The target is a DUF3846 domain-containing protein from Mammaliicoccus sciuri.

Target sequence: MTQVILYDNKTRTFSQVIIPQRDVPYEFMCELLNCEMIELVSLTNDIDIFVDENGLLKEFTDINVLQDLKTGFQHQMTGKMLFVTADEEDGSTVGLSDEQVKYIIDNVVIKTVPAHLFL

Starting nanobody, numbered sequentially rather than by an antibody scheme: QWQLVESGGGLVQAGGSLRLSCTASGFTFSLYYMGWYRQTAGNEREWVALIFPLGRALYADSVKGRFTISRDNAKNTVYLQMNSLKPEDTAVYYCTAERASLFRKGDIYWGQGTPVTVSS

Here is the predicted structure of the unmutated complex.
Amino acid sequence: MTQVILYDNKTRTFSQVIIPQRDVPYEFMCELLNCEMIELVSLTNDIDIFVDENGLLKEFTDINVLQDLKTGFQHQMTGKMLFVTADEEDGSTVGLSDEQVKYIIDNVVIKTVPAHLFL
Amino acid sequence: QWQLVESGGGLVQAGGSLRLSCTASGFTFSLYYMGWYRQTAGNEREWVALIFPLGRALYADSVKGRFTISRDNAKNTVYLQMNSLKPEDTAVYYCTAERASLFRKGDIYWGQGTPVTVSS
Repeated sequence: MTQVILYDNKTRTFSQVIIPQRDVPYEFMCELLNCEMIELVSLTNDIDIFVDENGLLKEFTDINVLQDLKTGFQHQMTGKMLFVTADEEDGSTVGLSDEQVKYIIDNVVIKTVPAHLFL
Repeated sequence: QWQLVESGGGLVQAGGSLRLSCTASGFTFSLYYMGWYRQTAGNEREWVALIFPLGRALYADSVKGRFTISRDNAKNTVYLQMNSLKPEDTAVYYCTAERASLFRKGDIYWGQGTPVTVSS
């Protein structure tokens, strides 16, 4: 069993999603993100974030601002955000370790703000 | 236990400048979004500016280009530089602190406010 973390920008809440297998299927990620195509944004500490590839081409009213307070990484995204990692040997998308979850809790801050504040 | 103490308010003529300061204690300042709100008589509090832990700043449209928010994490202090002040900027200004993290919703902490009066 494996765990992934989903951030929902509309409710501004995180949820833990348990998957009854090692790999996180592409189609399942698209279902969670409510989109047809996903893109990868790499965070530090082997943590990856998937988002809607076409999120900026769609109408959006808010923006998620992510900051990693340990590394200084900053990024802005729209829509839901799915936190995963990759297997070291075969590169498949897999769920987060307890240490990676703790890293996110301790070091990563996210705030969803109205999009017009960037215009 | 936590505390937010504003200073720097006062009376200023239109076109003038003021710098507000807010010193925080009782929490880990570097983990917090810091901000400013203002309130005029008979109205609800209005958001003015927000600064992220790593320094990204956002502004209400009414103050863009005139106000600058900044923070000094070593001094646990957030500032609001207010330039080109207008009579409509007259309000009580409140410092705020907010933290959000995974699986935890943070409350907004509010200072007691510092009054600013801009005369015409």

All the structures and outcomes described here are model predictions, and none comes from an experiment.

What happens with L50E, which replaces a leucine in the binder's CDR2 that rests against target K111?

Prediction: The edit is predicted to strengthen binding over the starting design, and this variant becomes the current lead. E50 still lies against K111 and adds a salt bridge to it, while binder Y33 loses its hydrogen bond to the K111 backbone. A carboxylate is probably a better neighbor for the positively charged lysine than a bulky hydrocarbon is.

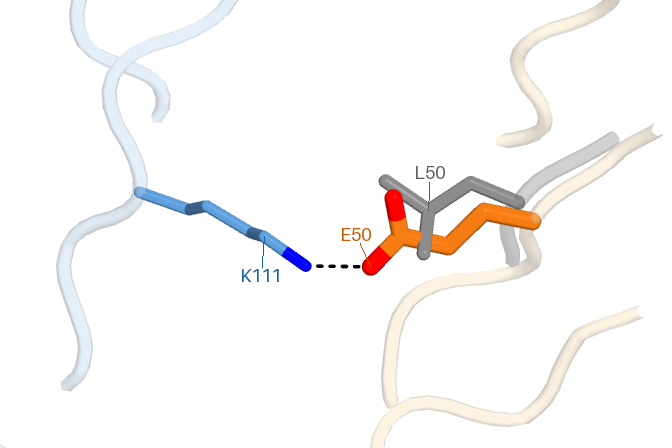
L50E beside target K111, with the old side chain in gray, the new one in orange and the target in blue. The close-ups each come from a single predicted structure, whose polar contacts are dashed; only those that persist from model to model count as bonds in the text.

Binder S101, in CDR3, makes no consistent contact with the target. How does S101R fare?

Prediction: This variant comes out behind the current lead in the prediction. The arginine only grazes target F14, although binder Y33 regains its hydrogen bond to the target K111 backbone. A long, charged side chain may cost more than it returns when it finds no acidic partner.

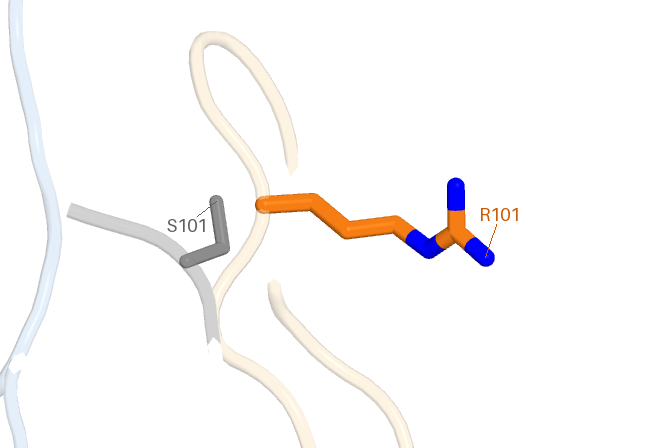
S101R, with the old binder laid onto the new pose and no target residue near enough to be drawn.

In CDR2, binder L54 touches target Q67, L69, G72 and Q74, and its backbone forms a hydrogen bond with Q67. What does L54G do?

Prediction: It is predicted to weaken binding severely and is not kept. The model cannot place this binder with confidence, so its contacts are unknown. Glycine presumably leaves that patch of the target uncovered and may also loosen the loop.

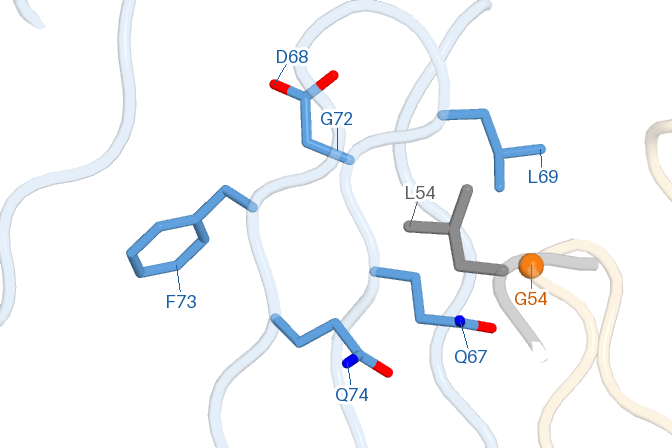
L54G with target Q67, L69, G72, Q74 and their neighbors.

What about E50F, at the CDR2 glutamate that leans on target K111 and forms a salt bridge with it?

Prediction: The edit is predicted to be deleterious, so the current lead keeps E50. Phenylalanine still touches K111 but cannot pair with its charge, and a gained contact between binder P53 and target V109 does not make up the difference. As with leucine, nonpolar bulk seems poorly suited to this spot.

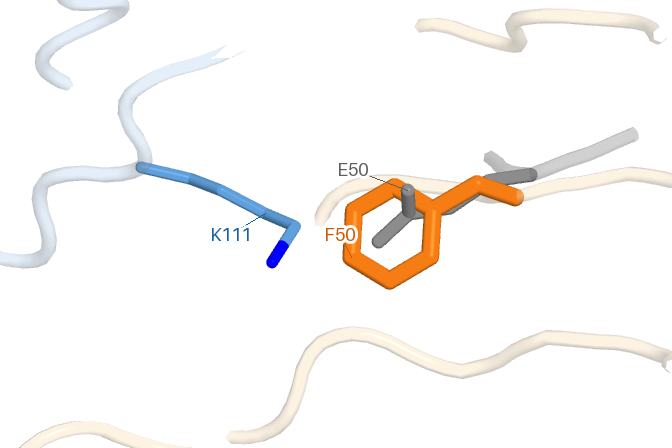
E50F next to target K111.

Binder P53, in CDR2, sits against target L69. What is the effect of P53I?

Prediction: It is predicted to impair binding, and proline stays. I53 keeps the L69 contact and adds a hydrogen bond from its backbone to target Q67, so the contacts do not explain the loss. Proline's rigid ring may help hold the loop in shape.

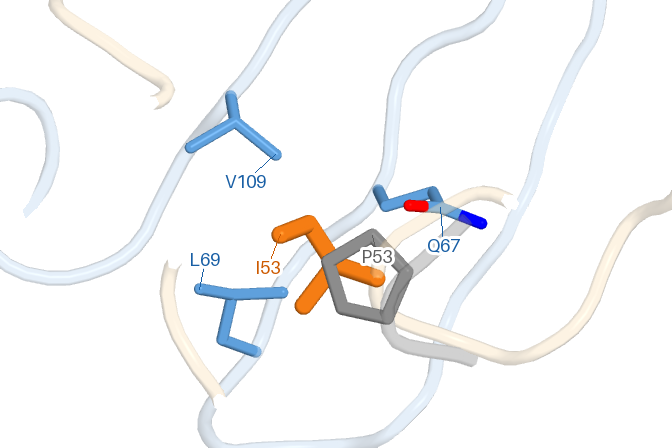
P53I among target Q67, L69 and V109.

How does L54K compare, placing lysine where the binder's leucine meets target Q67, L69, G72 and Q74?

Prediction: The variant falls far behind in the prediction and is dropped. No reliable arrangement of the complex emerges. Lysine has a long hydrocarbon stem, but its charged tip is probably costly to bury near target L69 and G72.

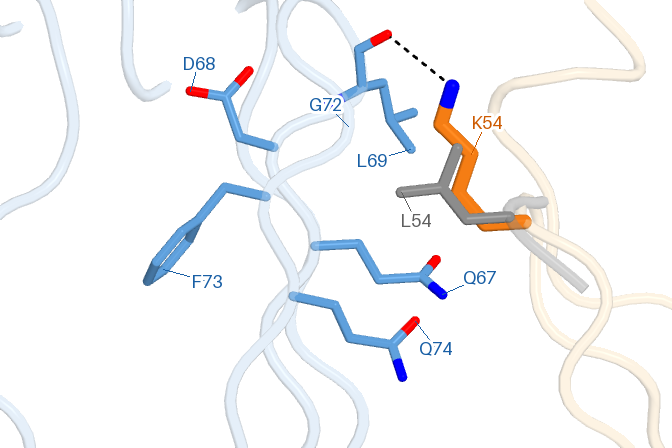
L54K with the target segment that includes Q67, L69, G72 and Q74.

And L54P, at the same leucine, whose hold on that patch includes a backbone hydrogen bond to target Q67?

Prediction: Proline is predicted to be strongly deleterious, leaving the current lead unchanged. The binder's placement is uncertain. Proline has a short reach, restricts the backbone and lacks an amide hydrogen, any of which could disturb the fit around Q67.

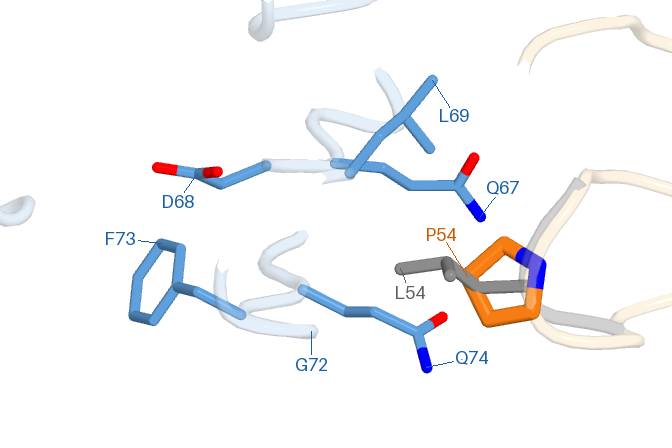
L54P alongside target Q67, D68, L69 and G72 through Q74.

Binder R56, in CDR2, lies against target F118. What follows from R56L?

Prediction: The edit is predicted to improve binding and joins L50E in the current lead. L56 retains the F118 contact and also reaches target V65. Elsewhere, binder K64 gains a hydrogen bond to the backbone of target L117, and binder L54 loses contact with target Q74. V65 and F118 are both hydrophobic, so leucine likely matches them better than a charged arginine does.

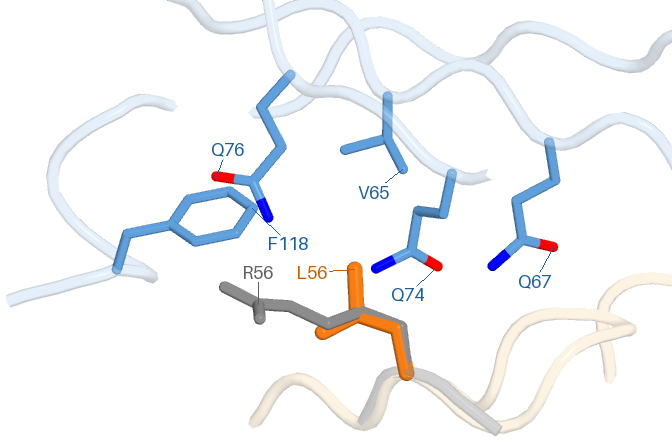
R56L amid target V65, Q67, Q74, Q76 and F118.

What does E50G do, removing the binder side chain that touches target K111 and pairs with its charge?

Prediction: This variant comes out ahead in the prediction, so the current lead now carries L50G/R56L relative to the start. G50 has no lasting contact with the target, but other contacts shift. Binder P53 now touches target V109, binder E98 settles against target K111, and binder R99 forms a hydrogen bond with the target I105 backbone. Binder Y33 loses target V109, and binder K64 loses its bond to target L117.

One reading is that the space beside K111 is crowded. Leucine and phenylalanine would pay for their bulk, glutamate would partly offset that cost with a salt bridge, and glycine would leave room for E98 to engage the lysine more closely.

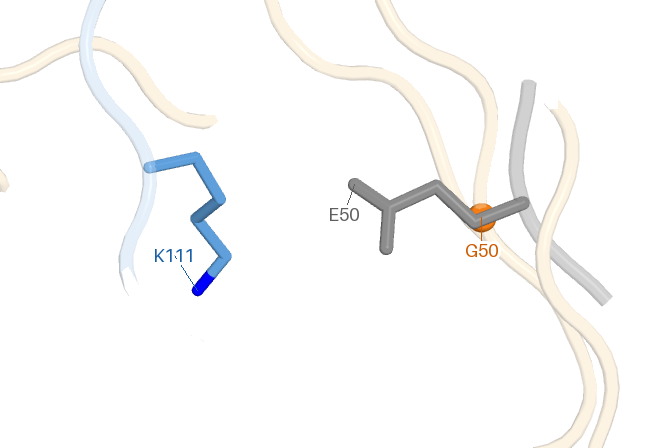
E50G beside target K111.

Binder L56 spans target V65 and F118. How does L56A fare?

Prediction: It is predicted to weaken binding greatly, and leucine is retained. Alanine loses both contacts and merely brushes target Q67 and Q74. Being nonpolar is apparently not enough here, since the side chain also has to reach the hydrophobic surface.

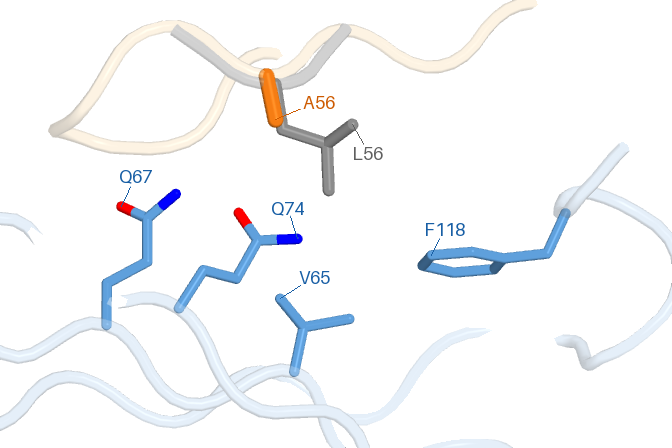
L56A with target V65, Q67, Q74 and F118.

In CDR1, binder Y33 rests on target K111. What happens with Y33G?

Prediction: The edit is predicted to be highly deleterious and is set aside. The model finds no trustworthy binding position. An aromatic ring offers a broad surface for a lysine's hydrocarbon stem, and removing it may both expose K111 and deprive the neighboring binder loops of support.

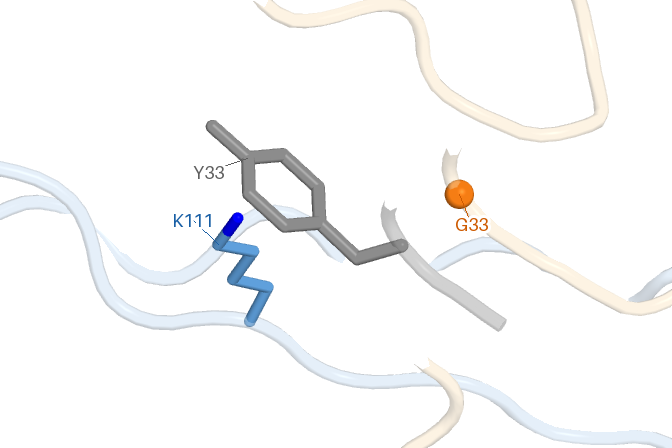
Y33G next to target K111.

What is the result of L58R, at a CDR2 leucine in contact with target V113, L117 and F118?

Prediction: The variant lands far behind the current lead in the prediction. R58 still touches L117 and F118 and forms a hydrogen bond with the L117 backbone, but it loses V113. Binder L56 and L102 also lose target V65 and Q16, respectively, while binder F103 gains a main-chain hydrogen bond with target F14. The new bonds probably cannot repay the cost of putting a charge on this hydrophobic patch.

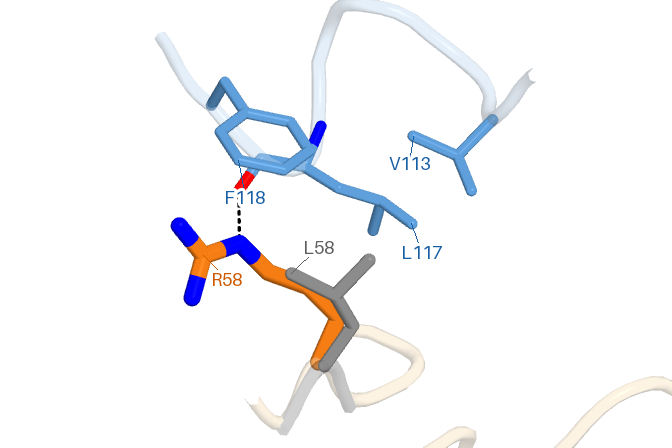
L58R against target V113, L117 and F118.

Binder L31, in CDR1, only skims target L69, D106 and V109. What does L31F change?

Prediction: It is predicted to impair binding and is not carried forward. F31 makes firmer contact with L69, but in CDR3, binder A100 loses target F14 and binder L102 loses target S15 and Q16. The larger ring may nudge the binder so that one loop gains at another's expense.

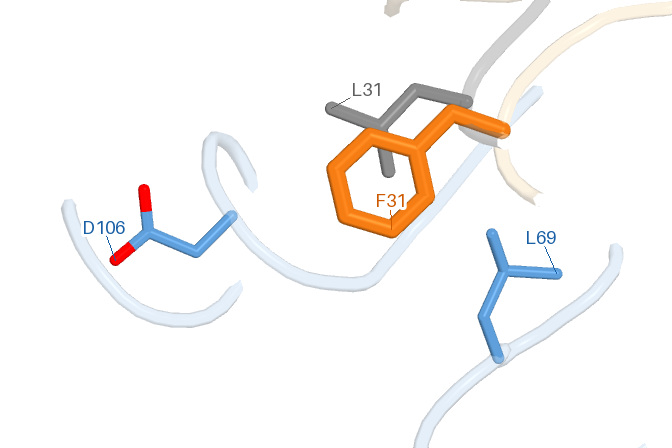
L31F near target L69 and D106.

In the current lead, binder L54 touches target Q67, L69 and G72 and keeps its backbone bond to Q67. How does L54M compare?

Prediction: The edit is predicted to be neutral, and the current lead stays as it is. Methionine preserves all those interactions, and binder F52 picks up a contact with target V113. A flexible, nonpolar side chain of similar size appears to fill the site about as well as leucine.

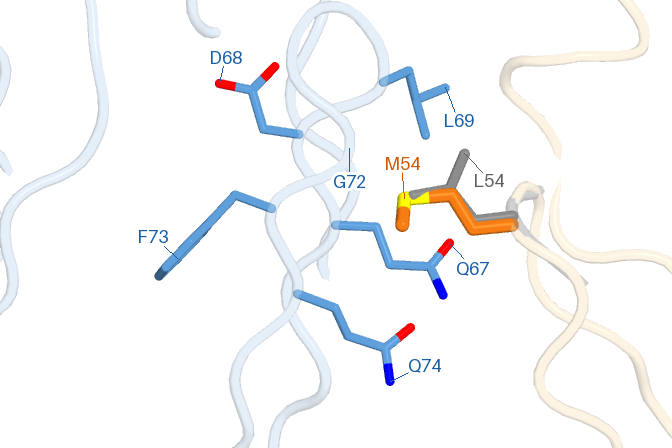
L54M with target Q67, L69, G72 and adjacent residues.

Binder R99, in CDR3, forms a hydrogen bond with the backbone of target I105. What about R99F?

Prediction: Phenylalanine is predicted to weaken binding, so arginine remains. F99 finds no stable partner on the target. Binder E98, A100 and L102 lose their packing with target K111, F14 and S15, respectively, although binder L102 gains target I104 and binder F103 gains target I5. The arginine's hydrogen bond, which a phenyl ring cannot supply, may help seat CDR3.

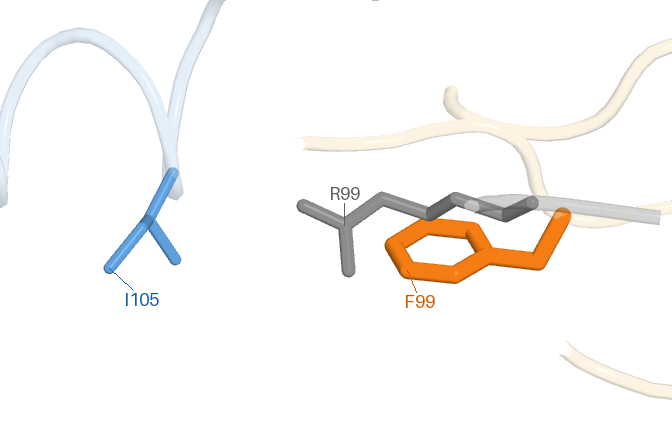
R99F beside target I105.

What does L58I do, swapping in an isomer of the binder leucine that meets target V113, L117 and F118?

Prediction: This variant comes out behind in the prediction and is not adopted. I58 holds on to V113 and F118 but misses L117. Binder A100 also loses target F14, and binder L102 loses target S15 and Q16. Isoleucine branches closer to the backbone than leucine, which suggests that shape matters here as well as hydrophobicity.

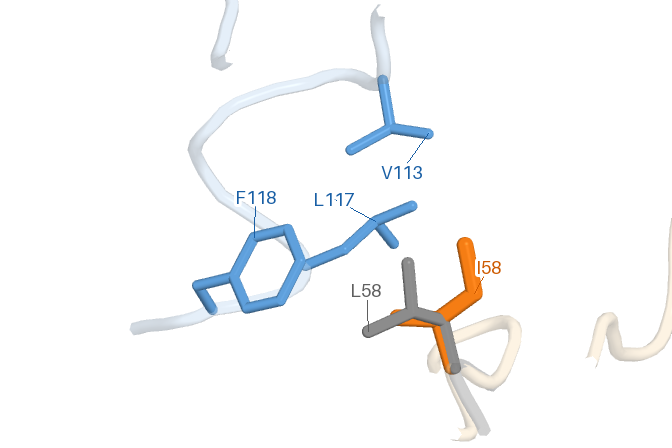
L58I among target V113, L117 and F118.

Binder F52, in CDR2, lies across target V65, Q67 and K111. What is the effect of F52E?

Prediction: The edit is predicted to impair binding sharply, and F52 is kept. The modelled complex is too uncertain for its contacts to be read. Glutamate could in principle pair with K111, but it likely cannot replace the ring's broad packing, and it would bring a charge close to nonpolar V65.

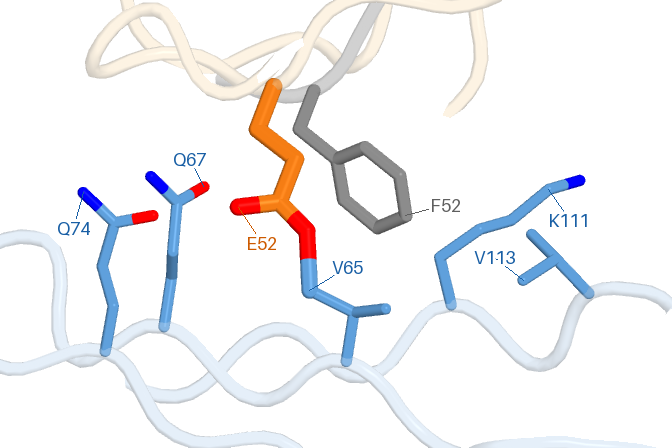
F52E with target V65, Q67, Q74, K111 and V113.

How does L54Q fare, introducing an amide where the binder's leucine touches target Q67, L69 and G72?

Prediction: It comes out far behind the current lead in the prediction. Q54 keeps the backbone bond to Q67, still touches Q67 and L69, and adds a hydrogen bond to the target D68 backbone. It loses G72, however, and binder L102 loses target I5 and Q16. Since the similarly sized methionine is tolerated, the likely problem is the cost of stripping water from a polar group.

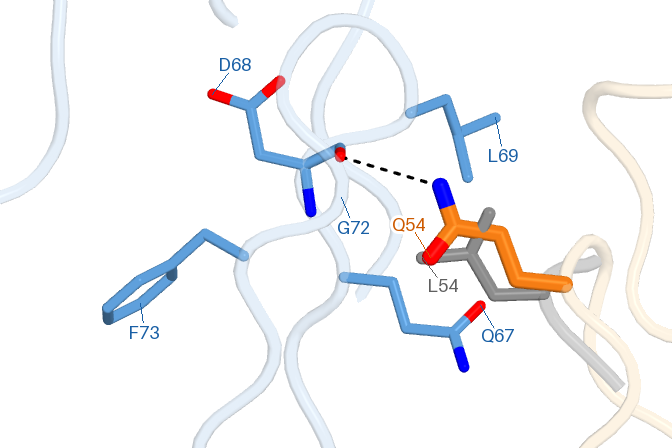
L54Q alongside target Q67, D68, L69, G72 and F73.

What happens with L54H, which puts an imidazole ring in place of that leucine against target Q67, L69 and G72?

Prediction: Histidine is predicted to be severely deleterious, so leucine stays. The model gives no dependable placement for the binder. A flat, polar ring is probably a poor fit for a site that accepts the nonpolar chains of leucine and methionine.

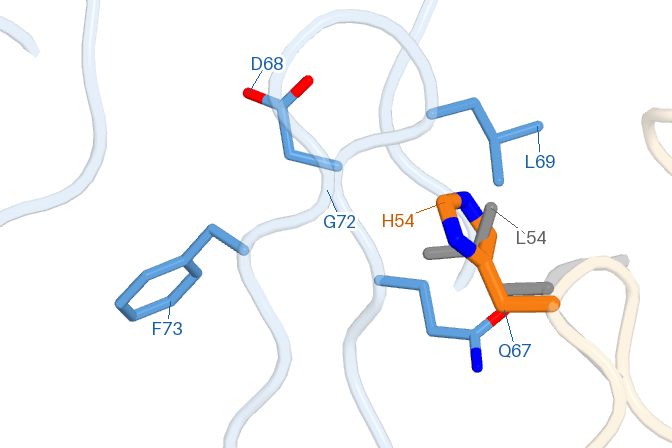
L54H with target Q67, D68, L69, G72 and F73.

Which variant ranks best overall?

Prediction: The nanobody carrying L50G/R56L comes out far ahead of the starting design in the prediction, and its interface is modelled with confidence.

Its sequence is: QWQLVESGGGLVQAGGSLRLSCTASGFTFSLYYMGWYRQTAGNEREWVAGIFPLGLALYADSVKGRFTISRDNAKNTVYLQMNSLKPEDTAVYYCTAERASLFRKGDIYWGQGTPVTVSS

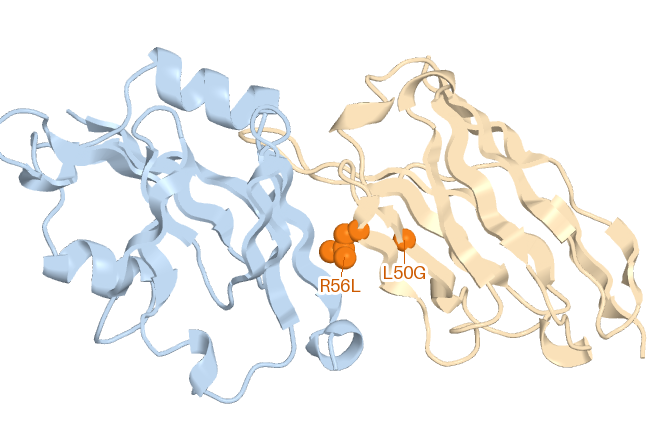
The whole final complex, with the target in pale blue, the binder in pale orange and the L50G/R56L positions as orange spheres.

What does this target want from a binder?

The predictions favor a largely hydrophobic CDR2 face. Binder F52 supplies an aromatic ring across target V65, Q67 and K111, and binder P53 a rigid turn against target L69 and V109. Binder position 54 calls for leucine or methionine over target Q67, L69 and G72. Leucine is the best residue tried at binder position 56, reaching target V65 and F118, and at position 58, covering target V113, L117 and F118.

Around target K111, the predictions favor the binder's Y33 ring and an unobtrusive glycine at position 50, with binder E98 providing the salt bridge. In CDR3, they favor keeping R99 for its hydrogen bond to the target I105 backbone. Binder A100 and L102 cover the area around target F14, and framework W47 touches target L117, though no variant tests these residues or E98.

The predictions argue against stripping the side chain back at binder positions 33, 54 or 56, placing charge at 52, 54, 56 or 58, and putting polar residues or proline at 54. They also disfavor nonpolar bulk at 50, phenylalanine at 31 and arginine at 101. Several variants gain a hydrogen bond and still rank lower, so an added contact is best judged together with the fit of the whole interface.